Nanobody against the sulfur carrier protein ThiS: mutation notes

The most distinctive feature of this site is the target's C-terminal run of glycines: with no side chains, it offers a binder little beyond its backbone and a thin surface to lie against. The target is ThiS from Veillonella, a small protein whose glycine tail carries sulfur for thiamin synthesis. The binder is a nanobody. All structures and effects described here are computed from models of the interface; none has been measured.

Target sequence: MEIIVNGESKLVVSNQLSVILDALGYTGKRFVVELNGVIISKETYTTTVLTAADRLEIVSFVGGG
Starting binder sequence: DVQLVESGGGLVQPGGSLRLSCAASESSFSRYRMAWYRQGPGEQRELVAVIFASGYEVYADSVKGRFTISRDNAKNMVYLLMSNLRPEDTAVYYCNRHENEPWGQGTQVTVSS

A model of the two together, with the target as the first chain:
């Protein structure tokens, strides 16, 4: 399915947020995720399900680059 | 395409304050996160602060407690209030939504005694 990640369309093979984050390379300790205008806590990454055209905003300050 | 104009930079003494402004041209501004970045002499551009569409604020550790990001969605404006400035904060400051989008000219902040 196709979602929007940080303003860019991405094709993803999973609808589970934790899997999507992992596939996009967000594996560090400190990043913030907003889904469709709602901040998502780390405790719910594995239970949060996305649908096509969902908008994901991700910010990380740590992780070397 | 979004056009962004940064302003409010200048020369300030250590410990001083400045407020930077970012004017965005797009009327759908309120649906996007906005961020401030900076690039010091000989350095790569770095993320300083983000304000999400939800209003949630995130800061780099180096500026946390000293800088405040805010937005005025009715005016398509983003602000960066900088307090207790240090020489290390000397940089050209840019606003943008995401790093892969066109950059403005930036606004120079120089902290020097």
């Amino acid at each position: 399915m196709e979602i929007i990640v940080n303003g860019e369309s991405k094709l993803v093979v999973s609808n589970q947020l934790s899997v999507i984050l992992d596939a996009l390379g967000y594996t560090g300790k400190r990043f913030v995720v907003e889904l469709n205008g709602v901040i998502i806590s780390k405790e719910t990454y594995t239970t949060t399900v996305l649908t096509a055209a969902d908008r994901l905003e991700i910010v990380s300050f740590v992780g070397g680059g | 395409d979004v056009q962004l104009v940064e302003s409010g930079g200048g020369l300030v003494q250590p410990g001083g304050s400045l407020r930077l402004s970012c004017a965005a041209s797009e009327s759908s501004f309120s649906r996007y996160r906005m961020a401030w970045y900076r690039q010091g002499p000989g350095e790569q551009r770095e993320l300083v602060a983000v304000i999400f569409a939800s209003g949630y604020e995130v800061y780099a550790d180096s500026v946390k407690g000293r800088f405040t990001i805010s937005r005025d969605n009715a005016k398509n404006m983003v602000y960066l209030l900088m307090s207790n400035l240090r020489p290390e904060d000397t940089a050209v400051y840019y606003c943008n939504r995401h790093e892969n989008e066109p950059w403005g000219q930036g606004t120079q902040v120089t902290v020097s005694s």

Numbering is sequential along each chain, not an antibody scheme. Beside the target's tail (G63, G64, G65) lie a greasy strand surface (V32, I39, V59, F61), two acids (E34, E57) and two bases (R30, R55). In the starting model, binder R33 in CDR1 forms a salt bridge with target E57. In CDR2, F52 rests on V32, E34, I39, E57 and V59, while S54 hydrogen-bonds E34. H98 in CDR3 sits by N6 and E57. Each step below is compared with the working design, the best so far.

Step 1. The sequence containing Y32P/Y56L is predicted to bind the target with about unchanged tightness, so the working design stays as it is. Position 32, in CDR1, has no lasting contact with the target before or after. In CDR2, Y56 touches V32 and I39, while L56 keeps only I39. The side chains of R33 and H98 also lose hydrogen bonds to the backbone of I58 and N6. Leucine is still greasy, which may be why the smaller contact costs so little.

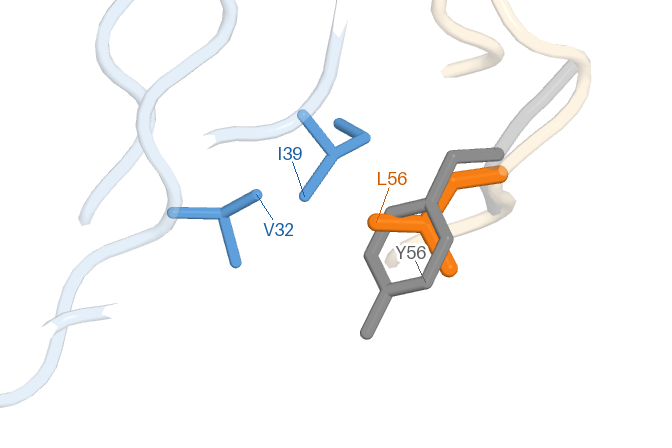
Close-up of Y56L near target V32 and I39, with the old side chain gray, the new one orange and the target's residues blue. These views use one predicted model apiece and draw its polar contacts as dashes; the discussion ignores those that don't recur across predictions.

Step 2. Introduced into the binder, R33S/S54R gives a predicted affinity that is plainly compromised, and the working design is kept. R33 pairs with E57 and its side chain hydrogen-bonds the backbone of I58; S54 hydrogen-bonds E34 through both backbone and side chain. The model cannot place either new residue reliably, so the new contacts are unknown. Serine has no charge to offer E57, a likely part of the loss, though S54R may share the blame.

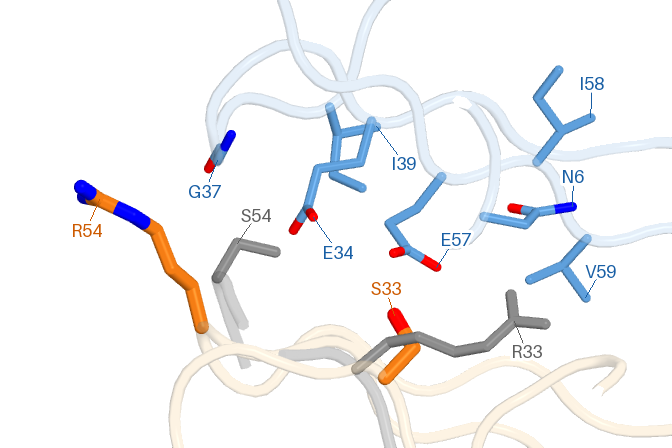
Close-up of R33S and S54R, with target E34, E57 and I58 among the residues drawn.

Step 3. If the binder takes on V50A/F52Y, its engagement with the target will likely be severely impaired, and the working design stands. Both residues are in CDR2: V50 lies against V59, and F52 covers V32, E34, I39, E57 and V59. Neither replacement settles into a dependable position. Tyrosine brings a polar hydroxyl to a largely greasy patch and alanine is smaller than valine; either could hurt, and this step cannot separate them.

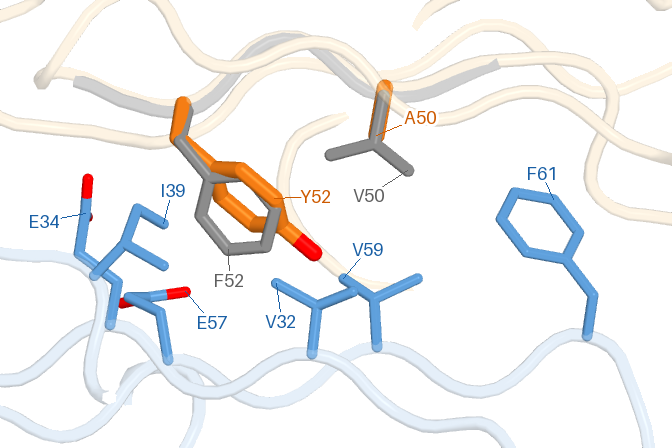
Close-up of F52Y and V50A, the variant laid onto the earlier design's pose, near target V32, I39 and V59.

Step 4. Per the model, Y32R/E99K probably enhances recognition of the target, and this variant becomes the working design. Y32 made no lasting contact; R32 forms a salt bridge with E57, lies against it, and its side chain hydrogen-bonds the backbone of N6. In CDR3, E99 was also idle, whereas the side chain of K99 hydrogen-bonds the backbone of G63. R33 gains V59 and the backbone of G65, while H98 loses its hydrogen bonds to N6 and E57. New positive charge beside an acid is a plausible reason, but the two mutations came together and their shares are unknown.

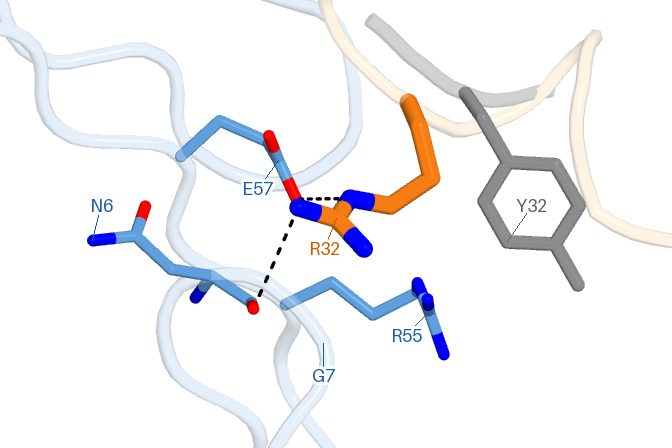
Close-up of Y32R near target N6, R55 and E57.

Step 5. Note: R32F/R33D/Y59S is expected to weaken the complex with the target severely, and the working design is unchanged. R32 and R33 both pair with E57, and Y59 in CDR2 only grazes F61. None of the three replacements has a trustworthy placement. The change removes two positive charges and puts a negative one near E57, so repulsion is a reasonable inference.

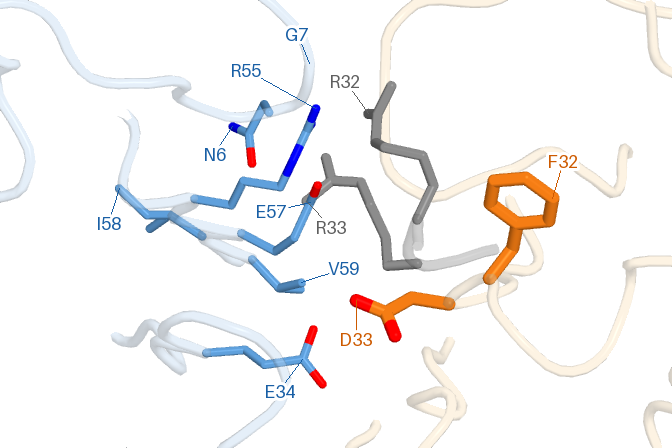
Close-up of R33D and R32F, with target N6, R55 and E57 among the residues drawn.

Step 6. For the binder in complex with the target, the F52T/Y56F variant is predicted to be a strongly affinity-reducing change, and it is not carried forward. T52 hydrogen-bonds E34 and touches it, but gives up V32, I39, E57 and V59. F56 keeps I39 and loses V32. R32 also loses its salt bridge with E57. Threonine is probably too small to cover what phenylalanine covered.

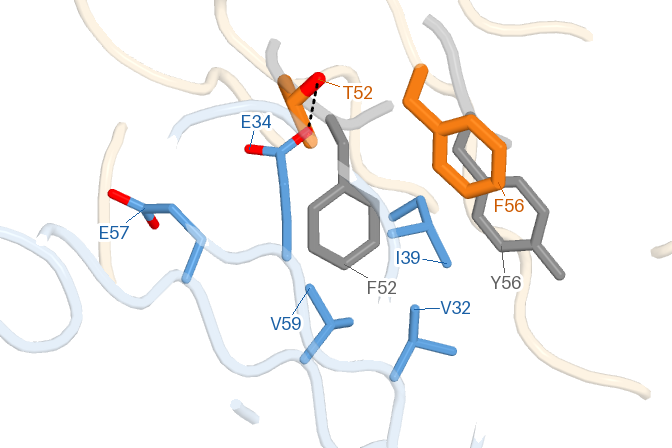
Close-up of F52T and Y56F near target V32, E34, I39, E57 and V59.

Step 7. The sequence containing R33G/F52Y is predicted to bind the target much more loosely, so the working design remains. R33 gives a salt bridge to E57, a hydrogen bond to N6 and side-chain bonds to the backbone of I58 and G65; F52 covers the greasy patch. Neither new residue can be placed with confidence. Glycine has no side chain to replace any of R33's contacts, which may account for much of the loss.

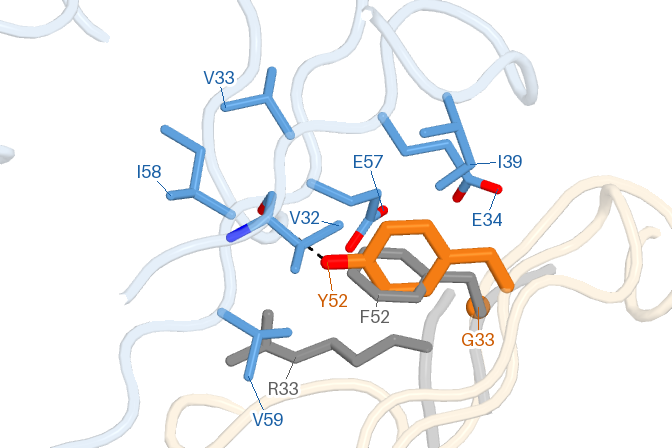
Close-up of F52Y and R33G, with target V32, I39, E57 and V59 among the residues drawn.

Step 8. Introduced into the binder, R32Y/H98S gives a predicted affinity that is badly compromised, and the working design is retained. Y32 merely brushes R55, losing the salt bridge with E57 and the bond to the backbone of N6. S98 has only a faint touch on N6, where H98 had a fuller one. The side chains of R33 and K99 also lose their bonds to the backbone of G65 and G63. Tyrosine cannot supply arginine's charge, a likely contributor, but H98S is not excluded.

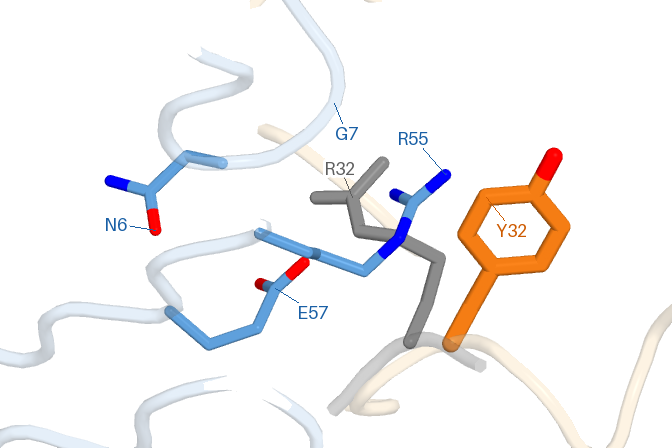
Close-up of R32Y near target N6, G7, R55 and E57.

Step 9. If the binder takes on R32Y/R33P, its engagement with the target will likely be impaired, and the working design holds. Y32 makes only slight contact with R55 and E57; P33 still lies against E57 but forms no salt bridge or hydrogen bond. Small gains appear elsewhere, with V58 reaching V32 and H98 reaching V59. They seem not to make up for two missing positive charges.

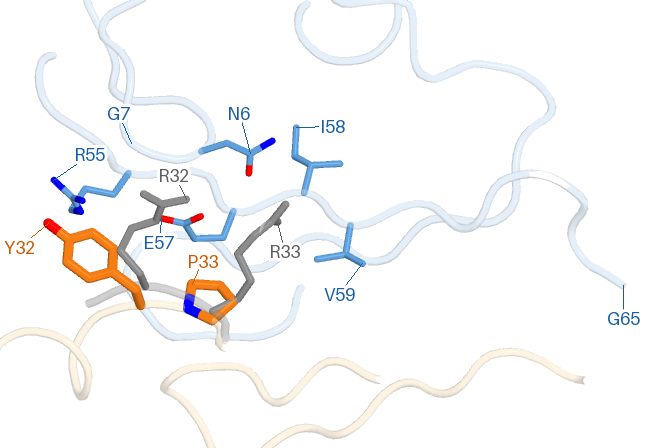
Close-up of R33P and R32Y, with target N6, R55, E57 and G65 among the residues drawn.

Step 10. Per the model, R33D/A53N probably impairs recognition of the target, and by a large margin; the working design stays. R33 pairs with E57, while A53 in CDR2 has only a glancing contact with E34. Neither replacement is placed reliably. An aspartate where arginine met E57 would set acid against acid, the likeliest reason here, though A53N is not tested alone.

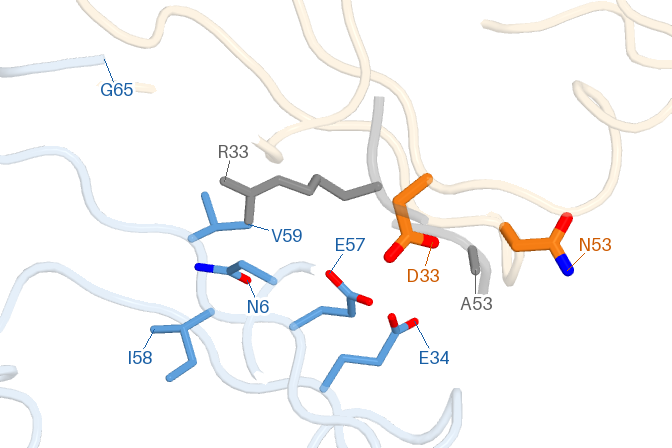
Close-up of R33D and A53N, with target E34 and E57 among the residues drawn.

Step 11. Note: R32Q/V50Y/A53G is expected to weaken the complex with the target, and the working design is kept. Q32 has no lasting contact with the target. Y50 keeps V59 and adds a hydrogen bond to E57, and G53 still just meets E34. R33 keeps its pairing with E57 but loses V59 and the backbone of I58. Glutamine is polar but uncharged, so the lost salt bridge at 32 may outweigh the new bond at 50.

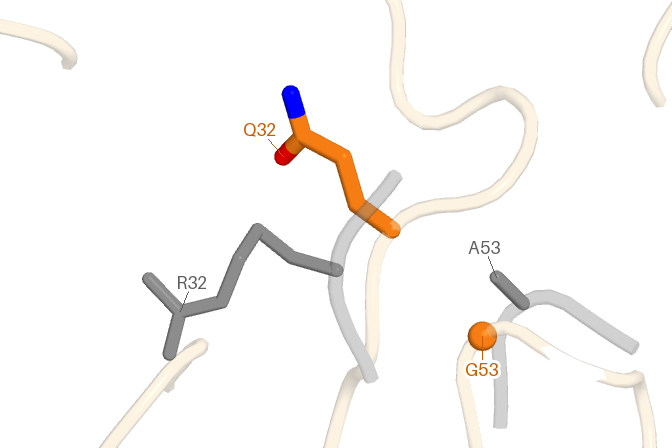
Close-up of R32Q and A53G, the old binder laid onto the new pose, with no target residue near enough to be drawn.

Step 12. For the binder in complex with the target, the R32D/A53N/Y59K variant is predicted to be an affinity-reducing change, and the working design is unaltered. D32 forms a salt bridge with R55 but sits close to E57, which has the same charge. N53 and K59 keep the slight contacts of A53 and Y59 with E34 and F61. The gain at R55 probably does not repay the trouble at E57.

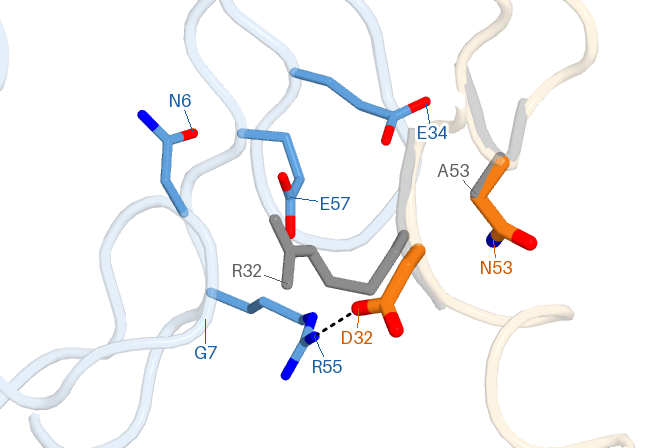
Close-up of R32D and A53N near target N6, E34, R55 and E57.

Step 13. The sequence containing V50A/Y56D is predicted to bind the target more loosely, and it is set aside. A50 still touches V59. D56 keeps I39 but loses V32, and R33 touches E57 without its salt bridge. A charged side chain suits the greasy surface of V32 and I39 poorly, a fair inference for part of the loss.

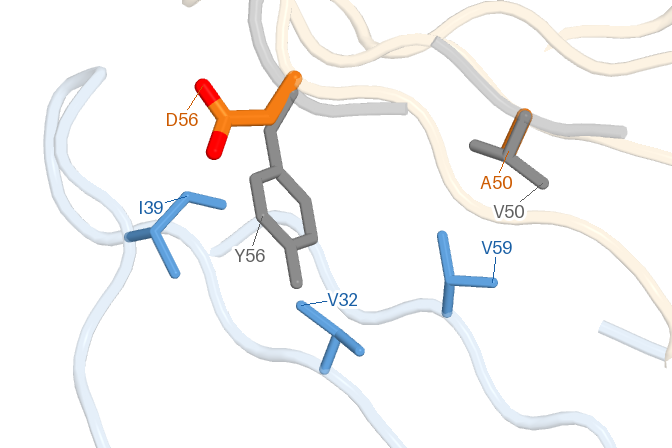
Close-up of Y56D and V50A near target V32, I39 and V59.

Step 14. Introduced into the binder, R33V/F52K gives a predicted affinity that is severely compromised, so the working design continues. R33 is the partner of E57 and F52 the broad cover over V32, I39 and V59. The model finds no dependable position for V33 or K52. The pair removes charge where there is an acid and adds it where the surface is mostly greasy, which plausibly hurts on both counts.

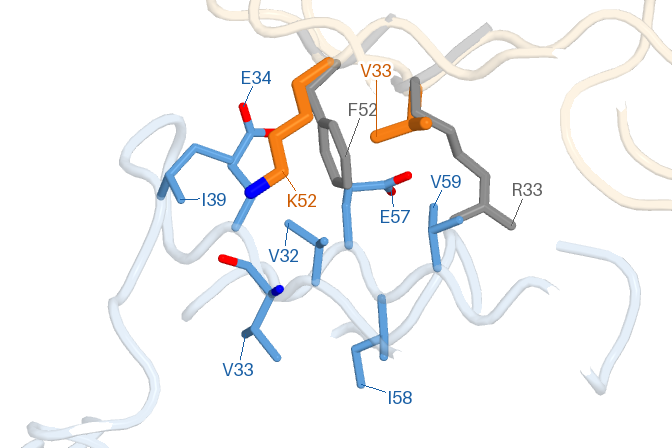
Close-up of F52K and R33V, the variant laid onto the earlier design's pose, with target V32, I39, E57 and V59 among the residues drawn.

Step 15. If the binder takes on F52L/V58I, its engagement with the target will likely be impaired, and the working design is not replaced. L52 touches only E34. I58, also in CDR2, keeps F61 and gains V32 and V59, yet R32 loses every contact with N6 and E57. Leucine is greasy but lacks the flat aromatic ring of phenylalanine, and the extra contact at 58 seems not to compensate.

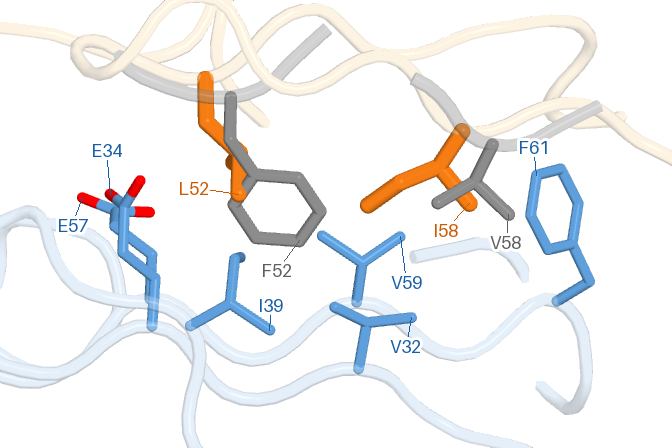
Close-up of F52L and V58I, with target V32, I39, V59 and F61 among the residues drawn.

Step 16. Per the model, V58T/H98Q probably enhances recognition of the target, and this variant becomes the working design. T58 lies against F61 just as V58 did. Q98 still touches N6, and its side chain adds a hydrogen bond to the N6 backbone. That bond is the one visible gain and may help, but the contacts do not show what T58 contributes.

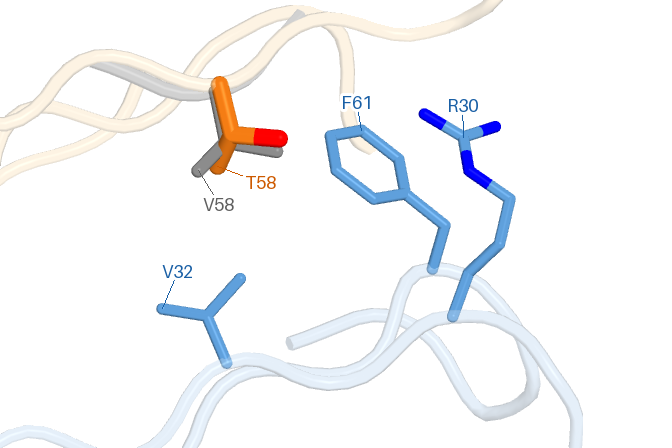
Close-up of V58T near target R30, V32 and F61.

Step 17. Note: R33K/Y56F/Q98H is expected to strengthen the complex with the target, and the variant is carried forward as the working design. K33 keeps the salt bridge with E57 and the hydrogen bond to N6, but loses side-chain bonds to the backbone of I58 and G65. F56 holds both V32 and I39. H98 still touches N6 without Q98's hydrogen bond. L47 in the framework and K99 now reach G65, and the backbone of A53 hydrogen-bonds E34. Lysine preserves the positive charge, which may explain why R33 can be replaced here; the source of the improvement itself is not isolated.

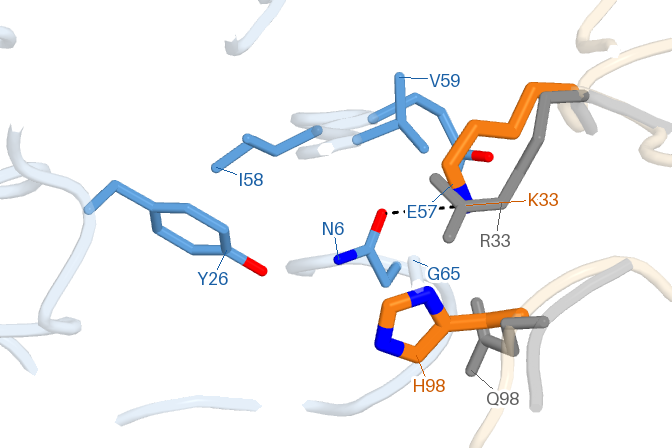
Close-up of R33K and Q98H, with target N6, E57 and G65 among the residues drawn.

Step 18. For the binder in complex with the target, the R31L/R32Y/T58V variant is predicted to be a strongly affinity-reducing change, and the working design stays. R31 in CDR1 sits near the like-charged R55; L31 removes that clash and hydrogen-bonds R55 through its backbone. Y32 touches R55 and E57 without a salt bridge, and V58 keeps F61. H98 gains E57, while K99 loses the backbone of G63. The missing charge at 32 is the likeliest reason, though three mutations changed together.

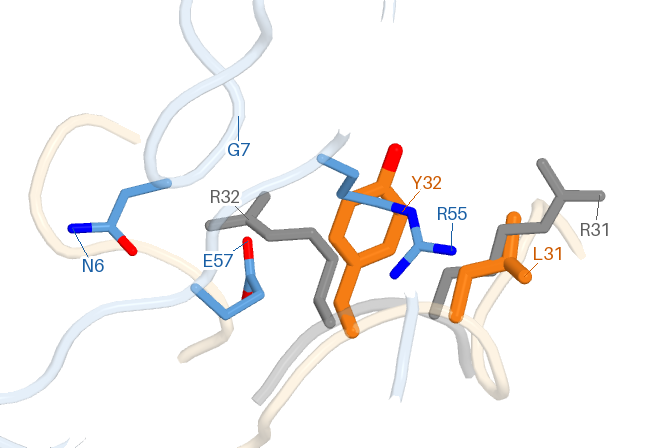
Close-up of R32Y and R31L near target N6, G7, R55 and E57.

The best design overall is the one from step 17. It differs from the start by Y32R, R33K, Y56F, V58T and E99K, and its predicted affinity is far better.

Final binder sequence: DVQLVESGGGLVQPGGSLRLSCAASESSFSRRKMAWYRQGPGEQRELVAVIFASGFETYADSVKGRFTISRDNAKNMVYLLMSNLRPEDTAVYYCNRHKNEPWGQGTQVTVSS

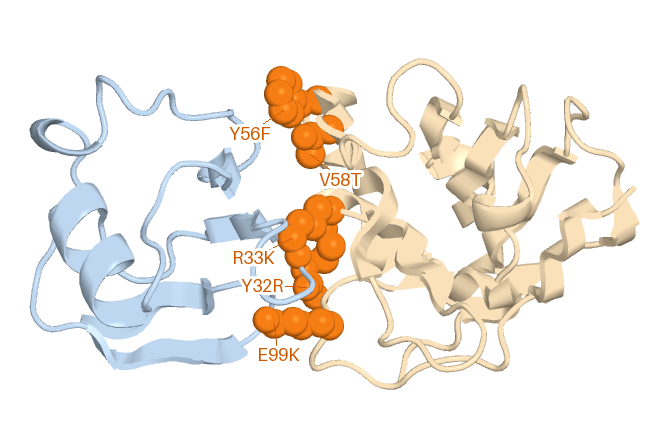
The whole final complex, with the target pale blue, the binder pale orange and the side chains that differ from the start shown as orange spheres.

What the predictions favor for this target is positive charge facing E57 and a broad aromatic surface over the greasy strands. At binder position 33, arginine and lysine both serve; serine, glycine, proline, valine and aspartate all appear in weaker variants, always alongside another mutation. At 32, arginine is favored once it is in place: variants that swap it for tyrosine, phenylalanine, glutamine or aspartate all fare worse, again in combinations.

Position 52 calls for phenylalanine. Tyrosine, threonine, lysine and leucine each come with a loss, so size, greasiness and an aromatic ring all seem to matter, although no swap was tried alone. Position 56 is more tolerant: tyrosine and phenylalanine can cover V32 and I39, leucine appears in a neutral variant, and aspartate is best avoided. Valine at 50 suits V59, while alanine and tyrosine there occur only in weaker variants.

Other positions give softer lessons. Threonine at 58 sits well against F61, but its own benefit is unproven. Lysine at 99 can reach the glycine tail, and its arrival coincides with a gain shared with Y32R. At 98, histidine and glutamine both occur in improved designs, while serine appears in a much weaker one. S54 hydrogen-bonds E34 and is worth keeping, since its one replacement, arginine, came with a loss. Above all, avoid placing acids near E57 or charge on the greasy patch.